Substitutions in a nanobody modelled against an actinomycete SCO family protein

The starting design was a 114-residue nanobody (VHH) that sat with all three complementarity-determining regions (CDRs) against its target, an SCO family protein from Actinomycetes. Every structure and effect described here was computed, and none was confirmed experimentally.

Target sequence: MSAPTTPTYSLVDHHGHAVTSASYQGSWQLVFFGFTHCRAVCPRALGRLSTVLAELRDLSDRIRPLYITVDPDRDTPPVMRDFLRAYPAFTGLTGSPDAIDAAKREFRVFARRRDDPEDPDGYAVPHTAITYLLSPDGRYVTHFPDSMPAEELTAELRRRLN

Starting design: QVQLVESGGGLVQVGGSLRLSCVVSGSDFKYFVVGWYRQAPGKRREMVADIFPGGRTDYAGSVKGRFTISRDNAKKTSYLQMNNVKPEDTGVYYCRLFDDTSYWGQGTQVTVSS

Numbering is sequential along each chain and follows no antibody scheme. The interface centred on target Arg39, a loop residue that formed a salt bridge with binder Asp50 and lay against binder Val33, Phe52 and Phe98. Binder Arg56 hydrogen-bonded to Thr36 and His37 of the same target loop, while binder Asp99 and Asp100 paired with Arg44 on a target helix.

Round 1. The p.Phe52Leu/p.Asp100Pro variant was predicted to bind far more loosely than the incumbent, the best design so far, and was dropped. In CDR2, Phe52 had rested against target His37 and Arg39; in CDR3, Asp100 had paired with target Arg44. The variant could not be placed reliably. Losing an aromatic face, or exchanging an acid for backbone-constraining proline, could each have been responsible.

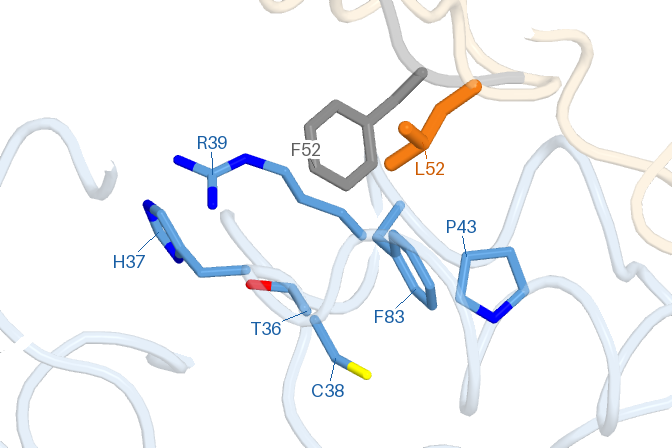
Close-up of p.Phe52Leu, with the old side chain in gray, the new one in orange and target residues, including His37, Arg39 and Phe83, in blue. The close-ups each come from a single predicted structure, whose polar contacts are dashed; the text goes by what most predictions agree on, which may be fewer bonds.

Round 2. For predicted binding, p.Phe98Trp was strongly detrimental, and the incumbent stood. Phe98 in CDR3 had lain against target Arg39 and Ala40, but with tryptophan no dependable binding arrangement emerged. The larger ring may have fitted poorly into the interface as it was then arranged.

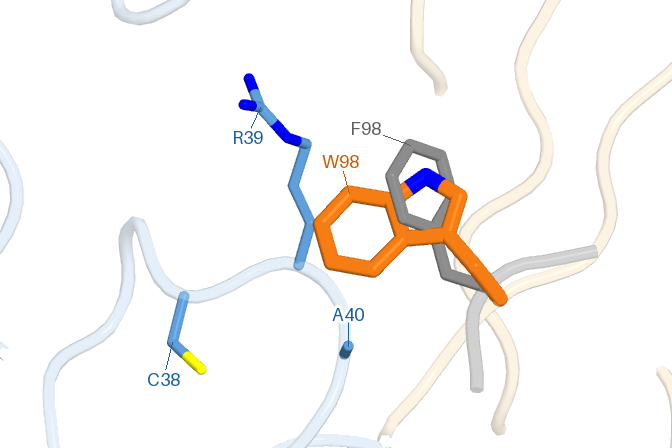
Close-up of p.Phe98Trp with target Cys38, Arg39 and Ala40.

Round 3. In the modelled complex, p.Tyr31Leu/p.Asp100Asn bound about as favorably as the incumbent and was not adopted. Tyr31 in CDR1 had contacted target Gly47, Ser50 and Tyr87, whereas leucine reached only Gly47. Asn100 replaced the salt bridge to target Arg44 with a hydrogen bond and removed a negative charge near target Asp146. Binder Tyr37 also gained packing and a hydrogen bond with target Glu118, so gains and losses may have cancelled.

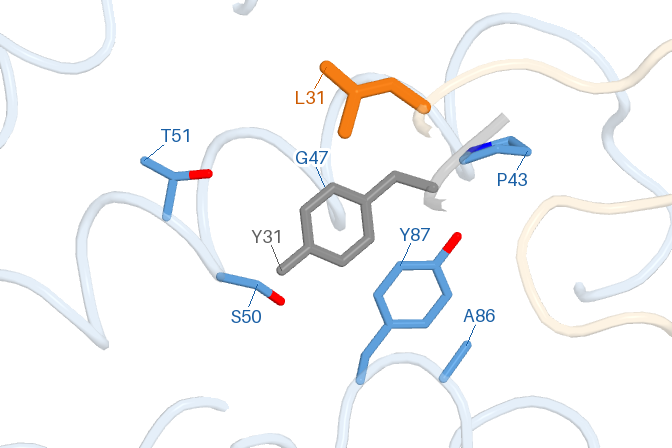
Close-up of p.Tyr31Leu with target Gly47, Ser50 and Tyr87.

Round 4. Checked in silico, p.Arg56Tyr/p.Asp100Trp looked like a major downgrade and was discarded. Arg56 in CDR2 had hydrogen-bonded to target His37 and the backbone of Thr36, and Asp100 had paired with target Arg44. The variant's position was uncertain. Neutral aromatic rings probably could not reproduce those polar interactions, although the two effects were not separable.

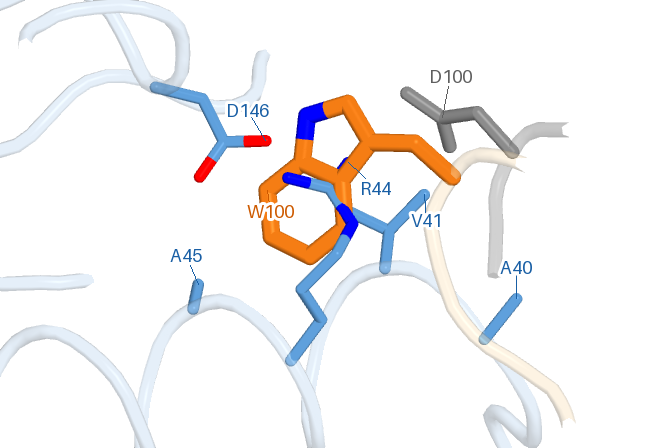
Close-up of p.Asp100Trp with target Ala40, Arg44 and Asp146.

Round 5. When p.Arg56Tyr/p.Asp99Asn was introduced, the predicted complex was far weaker, and the incumbent remained. The pair removed the arginine that held target Thr36 and His37, along with a CDR3 charge facing target Arg44, and gave no trustworthy structure. Tyr56 was shared with round 4, which cast suspicion on it without isolating it.

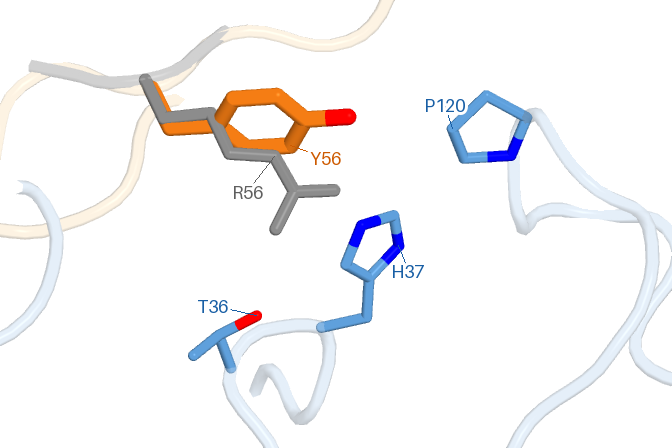
Close-up of p.Arg56Tyr with target Thr36, His37 and Pro120.

Round 6. The p.Asp58Leu/p.Phe98Trp variant was predicted to bind far more tightly and became the incumbent. In CDR2, Asp58 had touched target Pro120, whereas Leu58 lay against target His37. Trp98 retained contact with target Arg39 but not Ala40. Binder Tyr37, Met47 and Phe52 gained contacts with target Glu118, Pro120 and Phe83, respectively. Because Trp98 alone had fared badly, Leu58 made the difference in that background, perhaps because a nonpolar side chain beside His37 let the interface settle around the larger ring. Whether Trp98 itself helped was unresolved, since Leu58 was never tried alone.

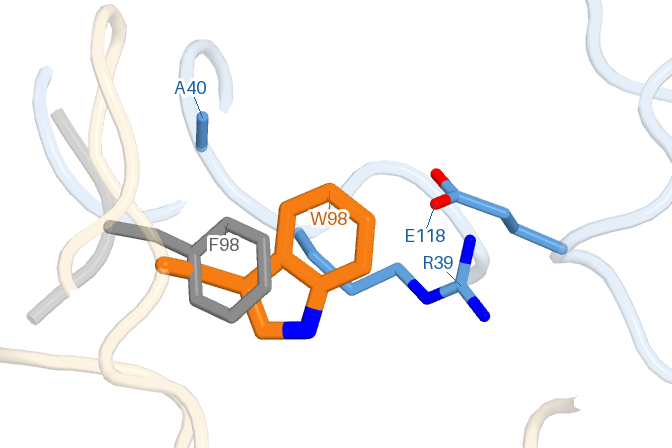
Close-up of p.Phe98Trp with target Arg39, Ala40 and Glu118.

Round 7. As far as computed binding went, p.Asp100Glu was severely detrimental and was not kept. Asp100 had still formed its salt bridge with target Arg44, and the glutamate variant had no well-defined placement. Since glutamate preserved the charge and aspartate-sized asparagine had been tolerated in round 3, the added length was the likelier problem.

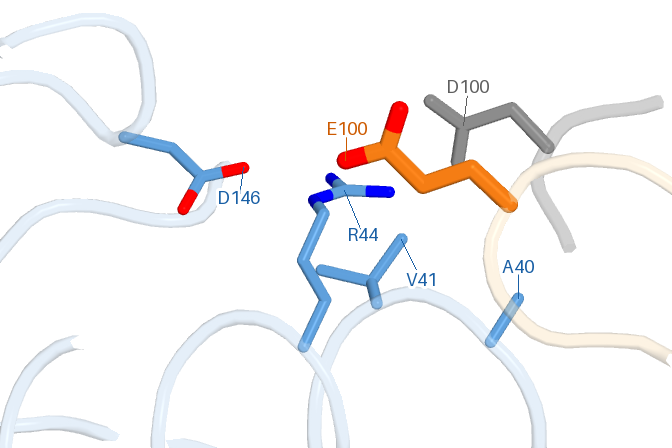
Close-up of p.Asp100Glu with target Val41, Arg44 and Asp146.

Round 8. In the modelled complex, p.Tyr31Val bound more favorably than the incumbent and replaced it. By this stage Tyr31 only grazed target Pro43, as did valine, so local contacts did not explain the gain. Elsewhere, binder Gly54 recovered a backbone hydrogen bond to target Arg85 and binder Arg56 settled against target Thr36, while binder Met47 lost contact with target Glu118. The smaller residue may have acted indirectly, by adjusting how the nanobody sat.

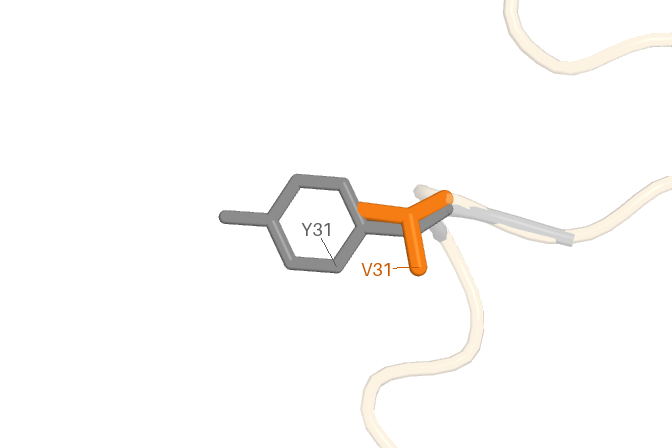
Close-up of p.Tyr31Val, with no target residue near enough to draw.

Round 9. Examined in silico, p.Arg56Leu/p.Tyr59Phe appeared to be a steep downgrade and was set aside. Arg56 had hydrogen-bonded to target Thr36 and lain against Asp82 and Phe83, whereas Tyr59, also in CDR2, had only brushed target Pro120. No reliable complex emerged. Leucine's inability to form side-chain hydrogen bonds was the more plausible cause, though a contribution from Phe59 was not excluded.

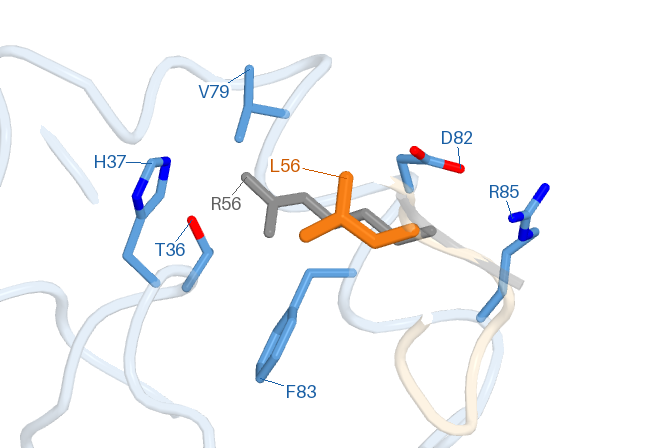
Close-up of p.Arg56Leu with target Thr36, Asp82 and Phe83.

Round 10. With p.Val33Asn introduced, the predicted complex was much weaker, so valine stayed. Val33 in CDR1 had pressed against target Arg39, and the variant's contacts could not be established. A polar amide was probably a poor substitute for a compact hydrophobic group, because burying it costs hydrogen bonds to water.

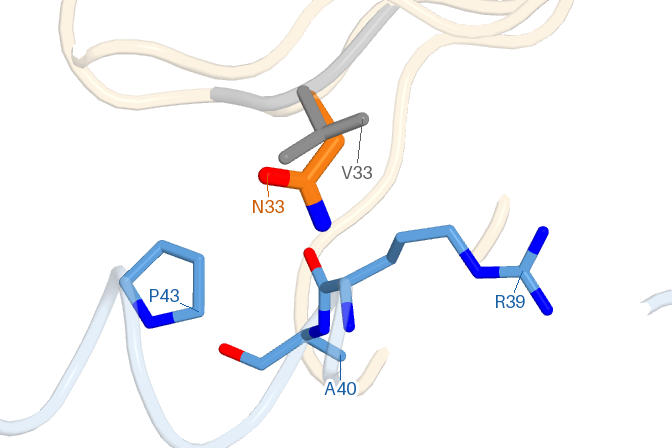
Close-up of p.Val33Asn with target Arg39, Ala40 and Pro43.

Round 11. The p.Thr57Ala variant was predicted to be on par with the incumbent and was not carried forward. Neither residue at this CDR2 position made a persistent target contact. Neighbouring Arg56 lost its packing against target Thr36, apparently at little cost.

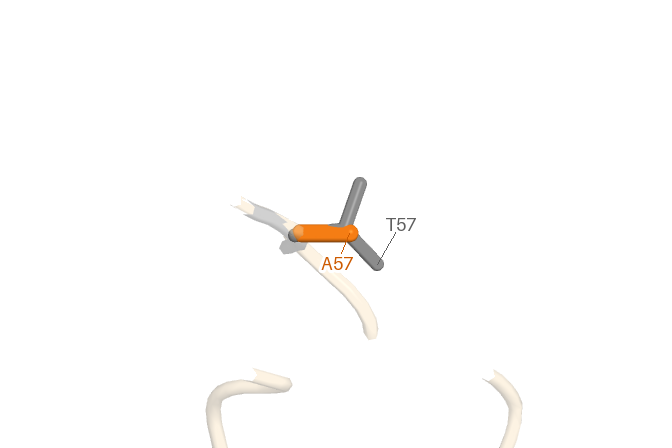
Close-up of p.Thr57Ala, with no target residue near enough to draw.

Round 12. For predicted binding, p.Phe32Leu was neutral, leaving the incumbent in place. Phe32 in CDR1 had touched target Arg44 in the starting design, but by now neither it nor leucine engaged the target consistently. Added contacts of binder Val33 with target Pro43 and binder Met47 with target Glu118 brought no evident benefit.

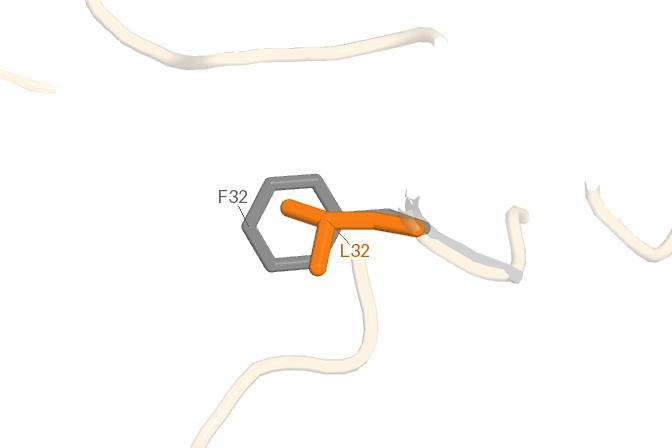
Close-up of p.Phe32Leu, with no target residue near enough to draw.

Round 13. In the modelling, p.Asp50Ala/p.Asp100Tyr bound far less favorably than the incumbent and was rejected. Asp50 in CDR2 and Asp100 in CDR3 had formed salt bridges with target Arg39 and Arg44, respectively, and the variant found no convincing position. Depriving both arginines of these partners was a likely explanation, although each substitution's share was unknown.

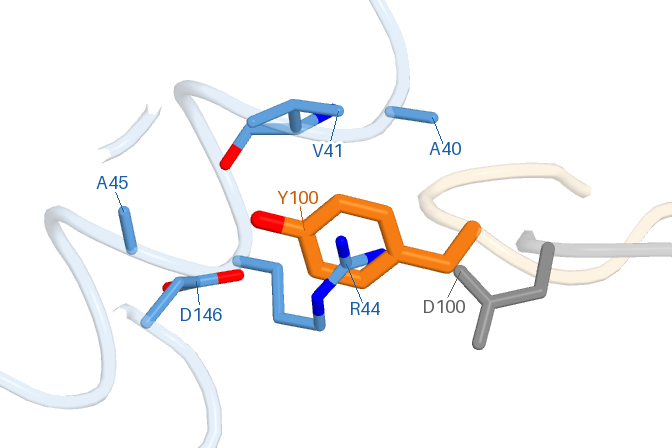
Close-up of p.Asp100Tyr with target Ala40, Arg44 and Asp146.

Round 14. Checked in silico, p.Leu58Phe looked like a large downgrade, and leucine was retained. Leu58 had fitted against target His37, while phenylalanine left the binding geometry unresolved. Together with round 6, this suggested that hydrophobicity alone was insufficient and that a rigid ring was too bulky here.

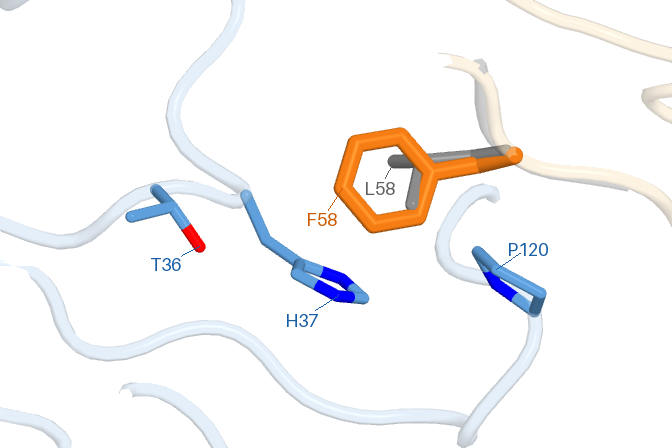
Close-up of p.Leu58Phe with target Thr36, His37 and Pro120.

Round 15. When p.Gly54Val was introduced, the computed complex was far weaker, and the incumbent held. Gly54 in CDR2 had made a backbone hydrogen bond to target Arg85; the valine variant could not be positioned with confidence. A branched side chain may have obstructed this close approach or disfavored a loop conformation accessible to glycine.

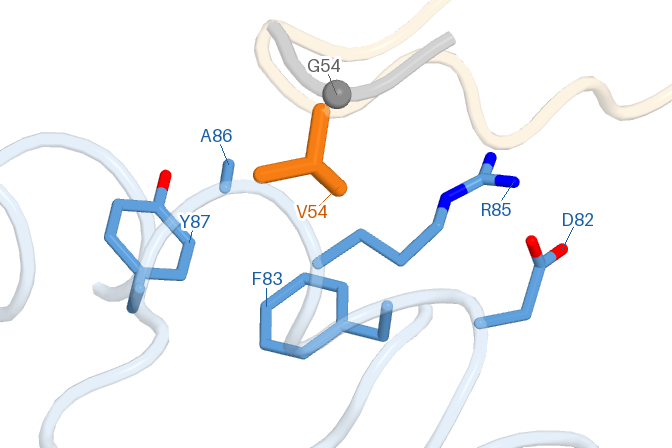
Close-up of p.Gly54Val with target Asp82, Arg85 and Ala86.

The best design overall was the round 8 variant, carrying p.Tyr31Val/p.Asp58Leu/p.Phe98Trp. It was predicted to bind far better than the starting design, with a confidently modelled interface.

Final design: QVQLVESGGGLVQVGGSLRLSCVVSGSDFKVFVVGWYRQAPGKRREMVADIFPGGRTLYAGSVKGRFTISRDNAKKTSYLQMNNVKPEDTGVYYCRLWDDTSYWGQGTQVTVSS

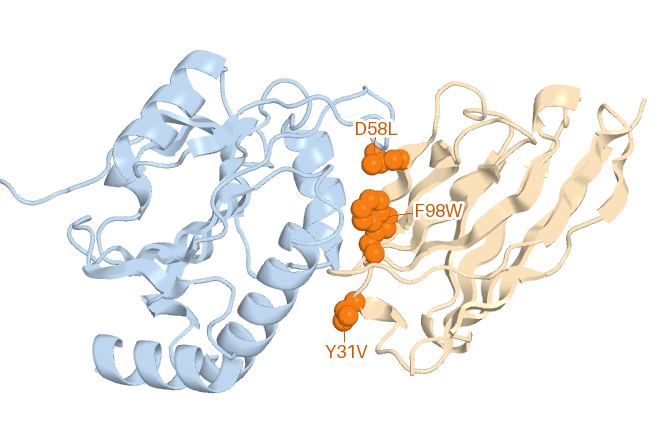
The whole final complex, with the target in pale blue, the binder in pale orange and side chains that differ from the start as orange spheres.

The predictions favored a binder that surrounded target Arg39 with an acid at position 50, a small hydrophobic residue at 33 and aromatic rings at 52 and 98, with tryptophan at 98 succeeding only alongside Leu58. In CDR2, they favored that leucine against target His37, Arg56 against target Thr36, Asp82 and Phe83, and Gly54 beside target Arg85. Target Arg44 was best met by a short polar side chain at binder position 100, aspartate in the final design. Binder Arg96 formed a salt bridge with target Glu118, and framework Tyr37 and Met47 contacted target Glu118 and Pro120, though these positions were never varied.

Binder positions 31, 32 and 57 tolerated smaller side chains, with valine preferred to tyrosine at 31. The predictions argued against added bulk at 54, a ring at 58, a polar amide at 33 and extra length at 100. They also discouraged replacing Asp50, Phe52 or Arg56, although that evidence came only from paired substitutions.